Interviewer: The target is a major intrinsic protein from a viral metagenome, with this sequence: MDGQITLPMKLGVEFVGTIFFLSVIVSTGNWAAIGGALALCAFLGGGISGGHFNPAVTFMFYMKDTIPLTDAGLYVVAQLAGAAVALAAYQNLVVKRIANSR

The starting binder is this nanobody: EVQLLESGGGLVQAGDSLRLSCAASGRTKYKYTMGWFRQAPGKEREFVAAINWEGGIIYYADSVKGRFTISRDNAKNTVYLQMNSLKPEDTAIYYCAAAYDSSIFGYINEYNAQYWGQGTQVTVSS

A model of the two together, with the target as the first chain:
């Protein structure tokens, strides 16, 4: 009823979730942390966006005829944008801090 | 878009069975997860059962588990709810709902449902 989930909300979840998930990948390299990060994204955001967080997952659902091409394309864009943000954040917040502390 | 039409509701006595149907029409080229929800007078709408497109993932609310069975016939674009051993507390308006079957969990909730039917009344007298 109220609180209907819209496409921008789904894209926001895919974007933010992908930032978090990939930030854990690049900053920790730890299989338990990486798996836990994905599990948390799926738990918190899966009921909103479907919990893809990966262009390959989105492509699979497109091939299953369960998501329109336009939505799938926007999902992929949000996920790739999230990846770029995650890497940029890591480079500016972590790598620069290490360099400056020397 | 997609229209959902529930049927099969009515007045029955406790212990009786009733079968609800939900026919989908319109642009049905996409595969949907389908579900049933119900709303008793003065209460919030609650989840009853859901089934994914292939029928391999099925969820039931604890209050109906073992008594209700959800099934679907994709050739007819119809989902069914077989309600056995009905109780007075099952009295409610029953709503059919649909969402794209694009969730990794294959579930539907009140917030991700894209289409809703108008509802069908089920009344169980003692």
């Amino acid at each position: 009823m109220d609180g209907q989930i819209t496409l921008p909300m789904k894209l926001g979840v895919e974007f933010v979730g992908t930032i978090f998930f990939l930030s854990v990948i690049v900053s920790t390299g730890n299989w338990a942390a990486i798996g836990g990060a994905l599990a948390l994204c799926a738990f918190l955001g899966g009921g909103i966006s479907g919990g893809h967080f990966n262009p390959a997952v989105t492509f699979m659902f497109y091939m299953k005829d369960t998501i329109p091409l336009t939505d799938a394309g926007l999902y992929v864009v949000a996920q790739l944008a999230g990846a770029a943000v995650a890497l940029a954040a890591y480079q500016n917040l972590v790598v620069k801090r290490i360099a400056n502390s020397r | 878009e997609v229209q959902l039409l529930e049927s099969g509701g009515g007045l029955v006595q406790a212990g009786d069975s009733l079968r609800l149907s939900c026919a989908a029409s319109g642009r049905t080229k996409y595969k949907y997860t389908m579900g049933w929800f119900r709303q008793a007078p003065g209460k919030e709408r609650e989840f009853v059962a859901a089934i994914n497109w292939e029928g391999g993932i099925i969820y039931y609310a604890d209050s109906v588990k073992g008594r209700f069975t959800i099934s679907r016939d994709n050739a007819k674009n119809t989902v069914y709810l077989q309600m056995n051993s009905l109780k007075p507390e099952d009295t409610a308006i029953y709503y059919c709902a649909a969402a794209y079957d694009s969730s990794i969990f294959g579930y539907i909730n009140e917030y991700n449902a894209q289409y809703w039917g108008q509802g069908t009344q089920v009344t169980v007298s003692s």

How does it sit?

Designer: Numbering each chain sequentially, CDR3 does most of the work. Binder residues 100 to 107 lie against target Ala42, Gly46, Gly47, the Gly50 to His52 loop, Phe61, Thr66 and Pro68, while Tyr111 holds target Gly3 and Ile5. In CDR1, Tyr30 and Lys31 meet the target's Lys64 to Pro68 stretch. All structures and binding effects here are computational estimates that only experiments could confirm.

Interviewer: Each candidate mutates the parent sequence, meaning the best binder so far. What's the verdict on Tyr107Phe: tighter, looser or the same?

Designer: The same, by prediction. Tyrosine rests on target Gly46 and Gly47, phenylalanine on Gly47 alone. The hydroxyl seems dispensable, and the parent stays.

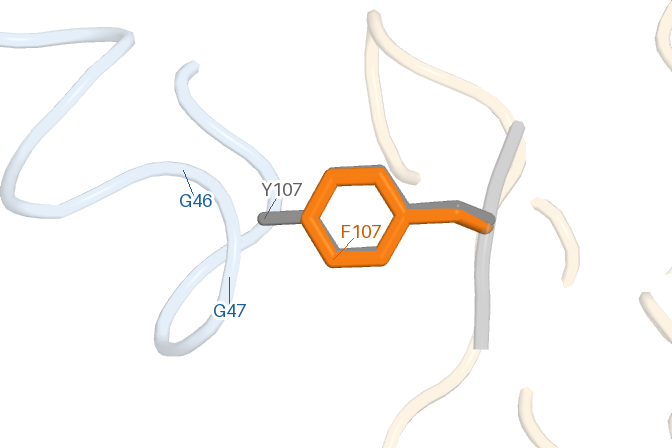
Tyr107Phe beside target Gly46 and Gly47, with the old side chain gray, the new one orange and target residues blue. Here and below, any dashes link polar atoms that lie close in one sampled model; the text follows the consensus of the predictions, so the two can differ.

Interviewer: True or false: Ser102Gly with Ser103Asn changes binding very little.

Designer: False; predicted binding deteriorates. Ser102 bonds through its backbone to target His52 and touches Phe61 and Thr66, while Ser103 only grazes the surface. The candidate has no reliable placement, so explanations are tentative, but glycine might make the loop too flexible.

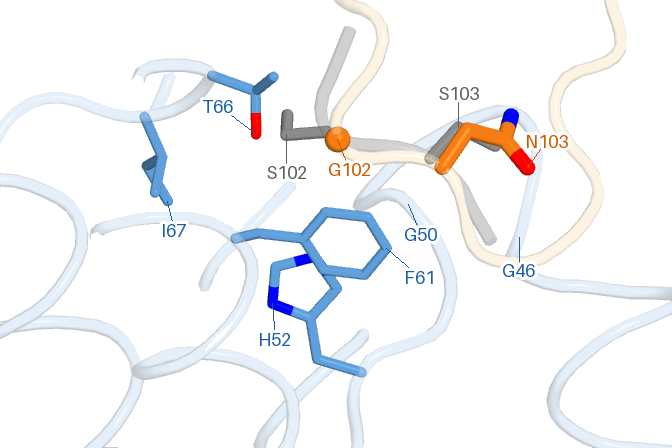
Ser102Gly and Ser103Asn near target Gly46, His52, Phe61 and Thr66.

Interviewer: True or false: with Ser103Asn and Asn112Thr, the binder no longer binds as well as the parent.

Designer: False; it's predicted to bind better, and both mutations carry forward. Asn103 hydrogen-bonds to the target's Gly46 backbone and rests on Gly50. An amide suits a glycine-rich patch, where backbone is exposed. Thr112 settles against target Ile5, which asparagine only brushed. Credit can't be divided, but Gly102 now looks the likelier culprit in the previous candidate.

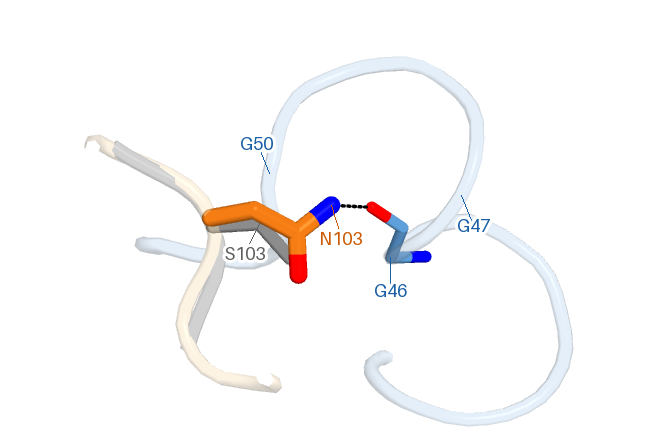
Ser103Asn beside target Gly46, Gly47 and Gly50.

Interviewer: Is Glu54Met with Ala113Val better, worse or the same?

Designer: Worse, in the prediction. Glu54 in CDR2 lightly touches target Lys64, while methionine finds no steady partner. Position 113 keeps its backbone bond to target Gln4. Losing an acid near a lysine could matter, but neither mutation is tested alone.

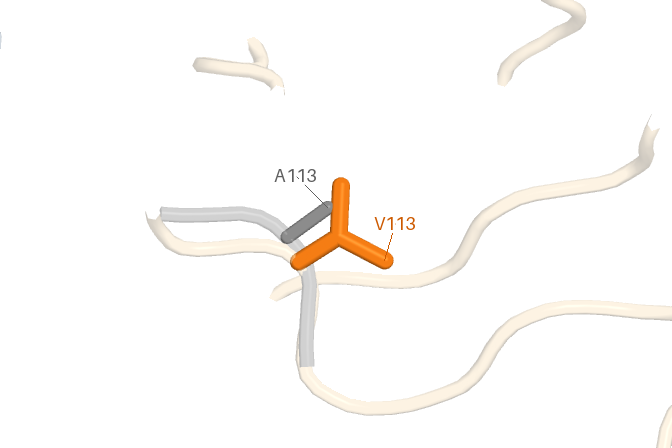
Ala113Val, with no target residue close enough to draw.

Interviewer: Would Asp101Asn help or hurt the interaction?

Designer: It's predicted to hurt badly. Asp101 lies against target Thr66 and bonds to it through its own backbone. Asparagine is nearly the same shape, yet no dependable pose emerges, which suggests the negative charge matters.

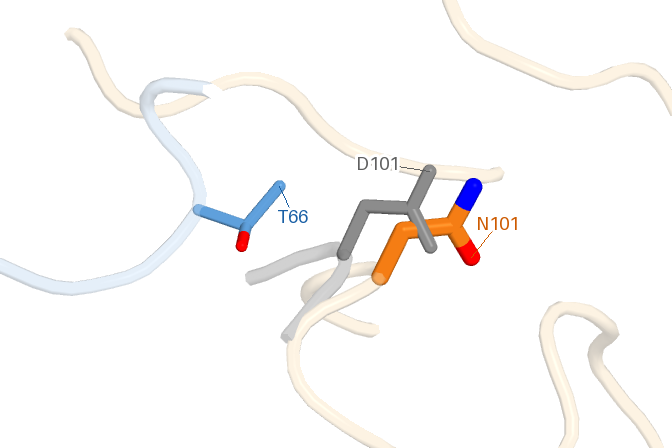
Asp101Asn beside target Thr66.

Interviewer: Is Tyr111Trp likely to make the binder stickier?

Designer: No, it's expected to be less sticky. Tryptophan keeps the packing and backbone pairing with target Ile5 but loses the bond to Gln4. The larger ring may sit awkwardly against the target's N-terminal segment.

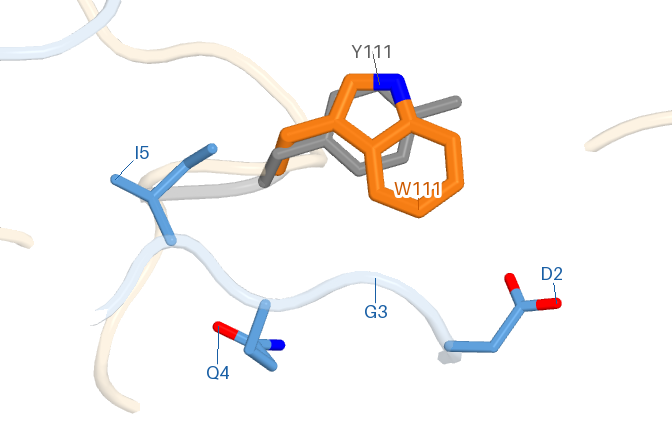
Tyr111Trp beside target Gly3, Gln4 and Ile5.

Interviewer: Your verdict on Lys31Arg with Ser102Asn?

Designer: Tighter, as modelled, and this becomes the parent. Arg31 keeps the backbone pairing with target Asp65 and now also leans on that residue, a plausible neighbor for a positive side chain. Asn102 repeats serine's contacts with target His52, Phe61 and Thr66. This candidate can't show which mutation is responsible.

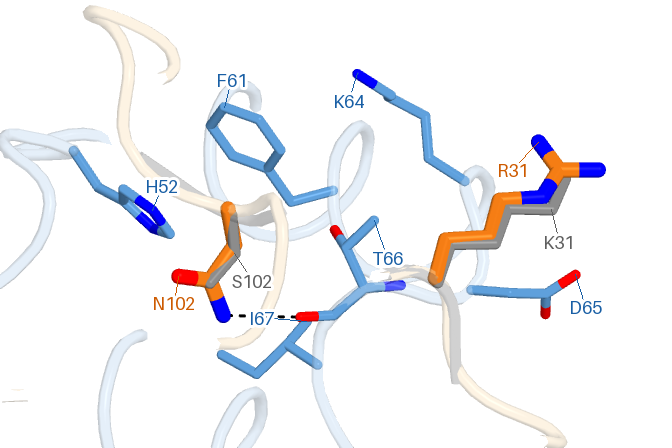
Lys31Arg and Ser102Asn near target His52, Phe61, Asp65 and Thr66.

Interviewer: True or false: Asn103Pro makes little difference.

Designer: False; predicted binding deteriorates sharply, with no trustworthy pose. Proline lacks the amide that bonds to target Gly46, and its ring restricts the backbone. Either could upset this part of CDR3.

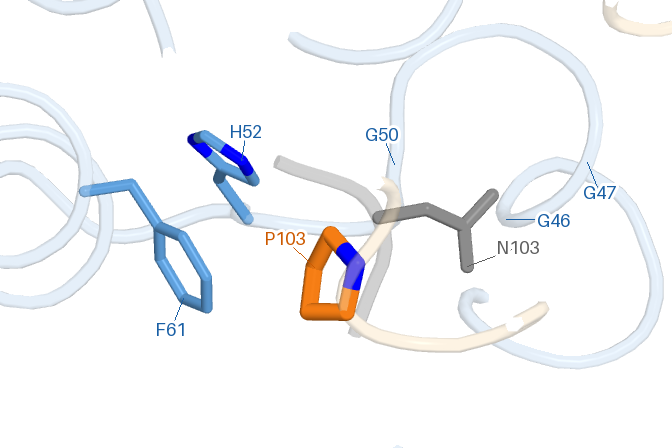
Asn103Pro near target Gly46, Gly47 and Gly50.

Interviewer: True or false: with Phe105Met, the binder falls short of its parent.

Designer: False; it's computed to bind better, so Met105 is kept. Phenylalanine presses on target Ala42, whereas methionine just brushes it, and binder Ile104 loses its packing against target Gly50. The contacts don't explain the gain, though a flexible chain may fit this helix surface more easily than a rigid ring.

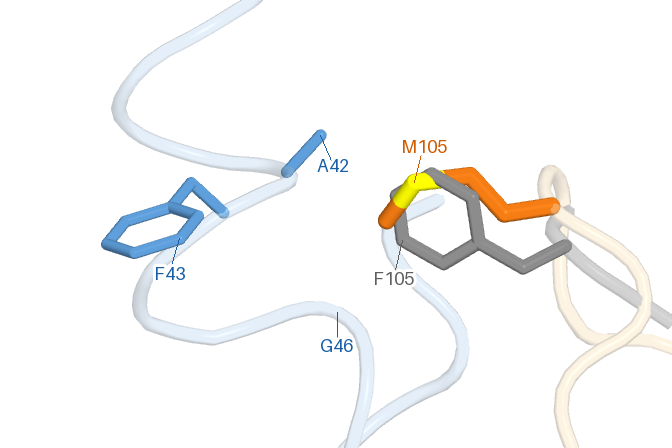
Phe105Met beside target Ala42, Phe43 and Gly46.

Interviewer: Is Asn102Ser better, worse or the same?

Designer: Worse, by prediction. Serine keeps the contacts with target His52, Phe61 and Thr66, except for the side-chain bond to Thr66's backbone. It made that bond in an earlier parent, so asparagine's longer reach may simply make it more dependable. This reversal supports Asn102 contributing in its own right.

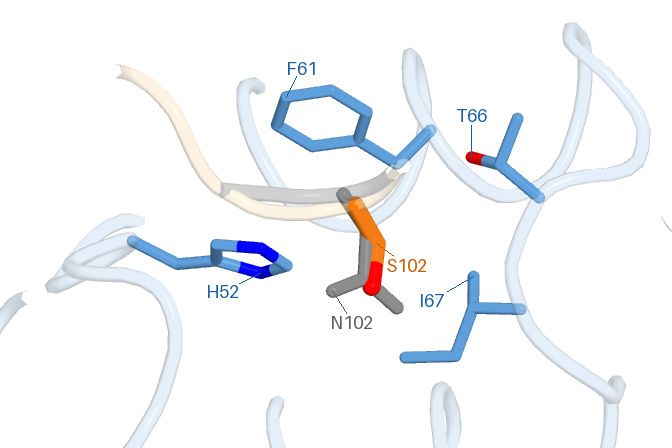
Asn102Ser near target His52, Phe61, Thr66 and Ile67.

Interviewer: Does Asp101Thr help or hurt?

Designer: It hurts greatly in the prediction. Aspartate's hold on target Thr66 gives way to a complex that can't be placed reliably. Both neutral replacements fare alike, which again points toward charge.

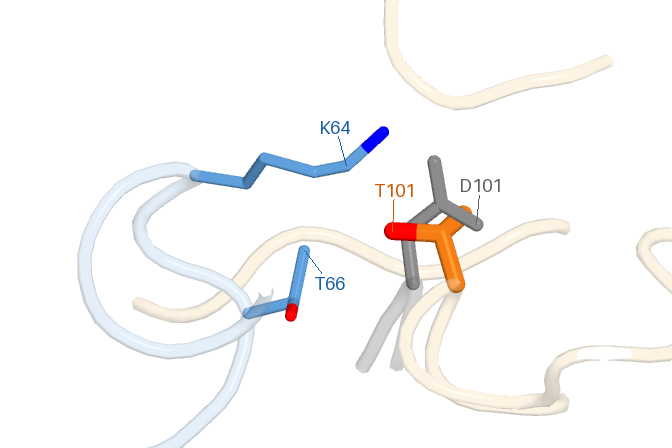
Asp101Thr near target Lys64 and Thr66.

Interviewer: Should Gly56Thr make it stickier?

Designer: Yes, it's predicted to be stickier, and it joins the parent sequence. Neither residue at this CDR2 position touches the target steadily, so contacts offer no explanation. Threonine might stiffen the loop, but that's conjecture.

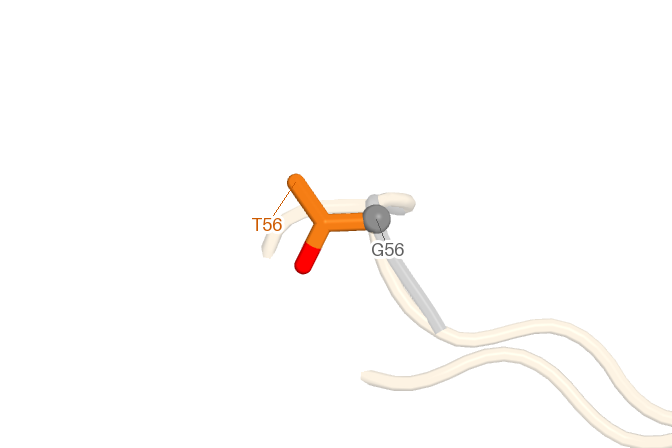
Gly56Thr, with no target residue near enough to show.

Interviewer: Tighter, looser or the same with Arg31Ser?

Designer: Much looser, as computed. Serine retains the backbone pairing with target Asp65 and adds a bond to the Lys64 backbone, while binder Asp101 gains a salt bridge to Lys64. Those additions don't explain the drop. Perhaps a long, positive side chain near Asp65 is worth more.

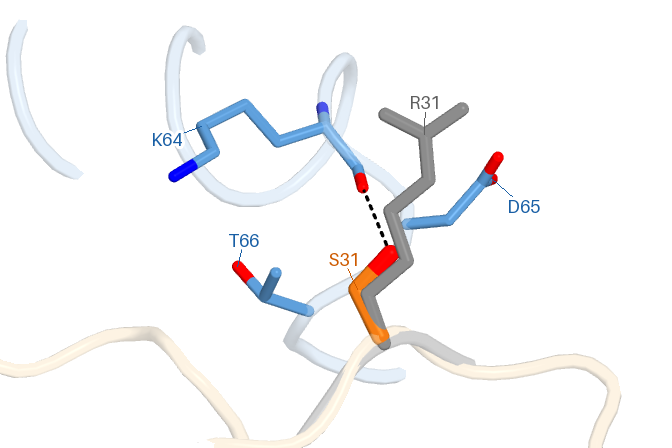
Arg31Ser beside target Lys64, Asp65 and Thr66.

Interviewer: True or false: Asn102Ser with Glu110Leu leaves binding much as it is.

Designer: False; predicted binding deteriorates greatly. Ser102 again lacks the bond to target Thr66's backbone. Position 110 has no steady contact either way, but neighboring Tyr111 loses its hold on target Ile5, and binder Glu54 loses a salt bridge to target Lys64. Serine alone cost less in the previous parent, so leucine probably adds harm indirectly.

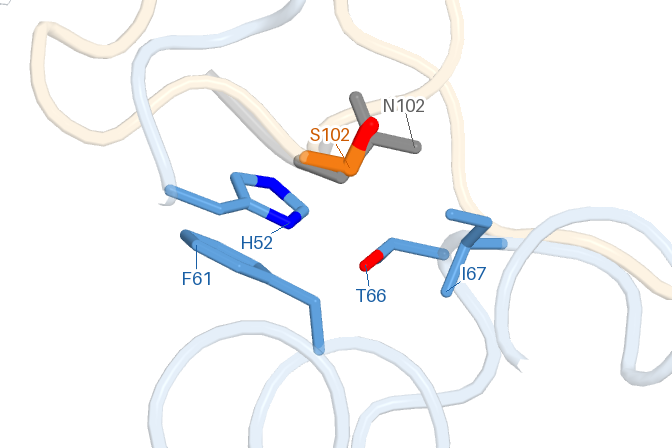
Asn102Ser near target His52, Phe61 and Thr66.

Interviewer: True or false: with Arg31Tyr, it no longer binds as well.

Designer: True, it's predicted to bind less well. Tyrosine keeps the backbone pairing with target Asp65 and also rests against it. Bulk and contact apparently can't replace arginine, possibly because its charge is missing.

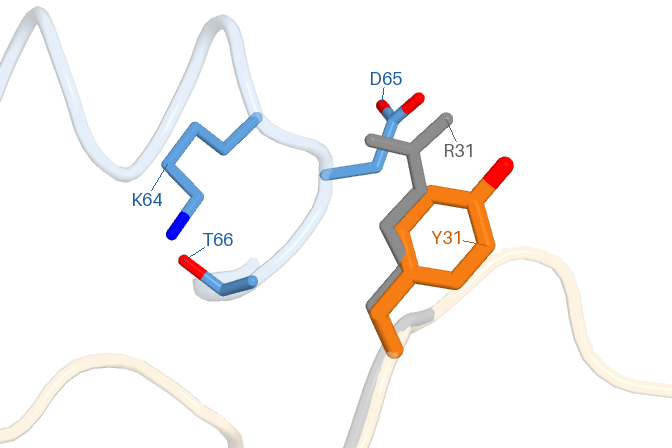
Arg31Tyr beside target Lys64, Asp65 and Thr66.

Interviewer: How does Ile104Leu compare: better, worse or the same?

Designer: Worse, as modelled. Leucine preserves the backbone pairing with target Gly50 and the contact with Gly51, but no longer meets Phe61. The two side chains are equal in size, so isoleucine's branching probably provides the fit against that ring.

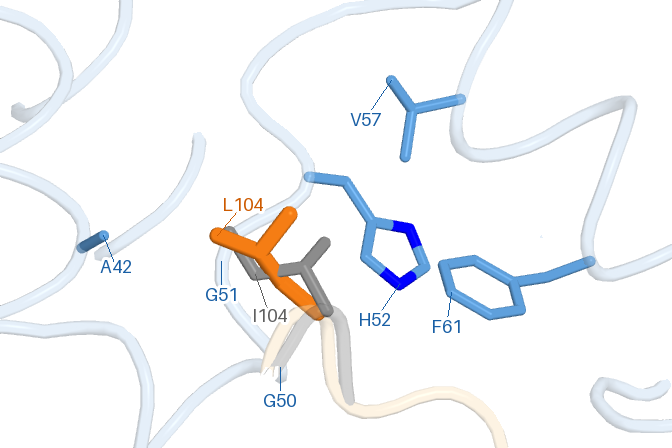
Ile104Leu near target Gly50, Gly51 and Phe61.

Interviewer: Would Arg31Gly help or hurt?

Designer: Hurt, the prediction says. The backbone pairing with target Asp65 survives with no side chain at all, so it can't be what distinguishes arginine. Charge remains a plausible reason, though the contacts don't explain why glycine costs less than serine.

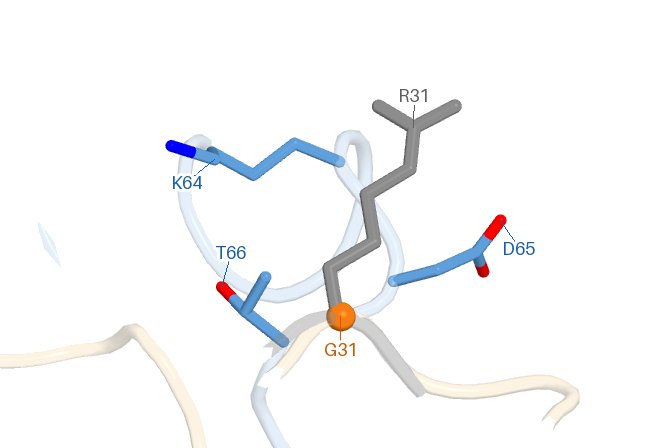
Arg31Gly beside target Lys64, Asp65 and Thr66.

Interviewer: Is Asn102Met with Asn109Gln likely to be stickier?

Designer: No, less sticky by prediction. Met102 keeps target His52 and Phe61 and reaches Ile67 and Tyr75, but gives up Thr66. Gln109 merely touches target Gly47, whose backbone Asn109 hydrogen-bonds to. Both mutations trade a polar bond for packing, and either could account for the loss.

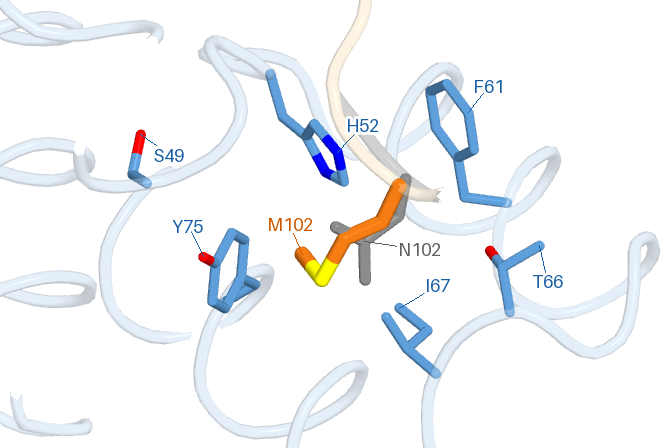
Asn102Met near target His52, Phe61, Thr66, Ile67 and Tyr75.

Interviewer: What's the verdict on Arg31Lys with Tyr111Asp?

Designer: Looser, in the prediction, so the parent stands. Lys31 keeps the positive charge and the backbone pairing with target Asp65. Asp111 still holds target Ile5 and adds a backbone bond to Gln4, but loses the contact with Gly3. Removing the ring may be costly, although the two effects can't be separated.

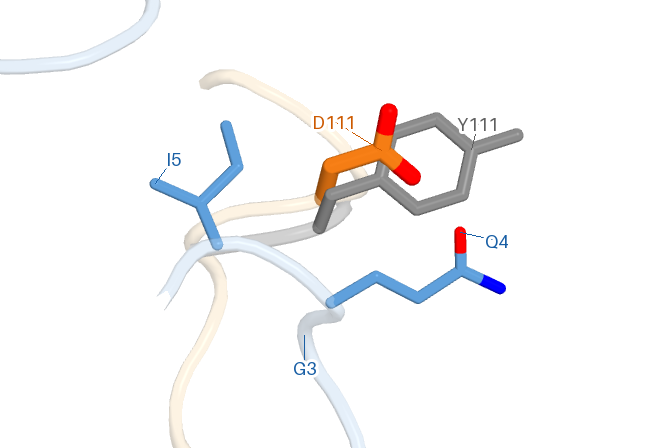
Tyr111Asp beside target Gly3, Gln4 and Ile5.

Interviewer: Which design comes out best overall?

Designer: The one carrying Lys31Arg, Gly56Thr, Ser102Asn, Ser103Asn, Phe105Met and Asn112Thr. It's predicted to bind far better than the start, with a confidently modelled interface.

Its sequence is: EVQLLESGGGLVQAGDSLRLSCAASGRTKYRYTMGWFRQAPGKEREFVAAINWEGTIIYYADSVKGRFTISRDNAKNTVYLQMNSLKPEDTAIYYCAAAYDNNIMGYINEYTAQYWGQGTQVTVSS

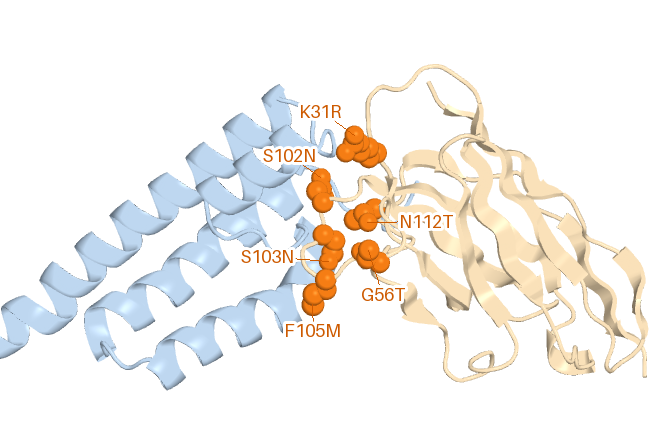
The final complex, with the target pale blue, the binder pale orange and side chains that differ from the start as orange spheres.

Interviewer: So what does this target want from a binder?

Designer: The predictions favor a CDR3 that bonds to exposed target backbone. That means aspartate at 101 against target Thr66, and asparagines at 102, 103 and 109, bonding to target Thr66, Gly46 and Gly47 respectively. Nonpolar contacts depend on shape: isoleucine at 104 against target Phe61, methionine at 105, which ends up on target Gly46, and tyrosine at 111 with threonine at 112 on target Ile5. Binder Tyr30 and Tyr100 cover target Pro68.

Outside CDR3, they favor arginine at 31 beside target Asp65, glutamate at 54 opposite target Lys64, and threonine at 56, despite its lack of contact.

They argue against neutral replacements at 101, proline at 103, leucine at 104, tryptophan at 111, and serine, glycine or tyrosine at 31. Glycine or methionine at 102 and leucine at 110 are suspect too, though seen only in paired mutations. Extra contacts alone are a poor guide, since several candidates gain them and are still predicted to bind less well.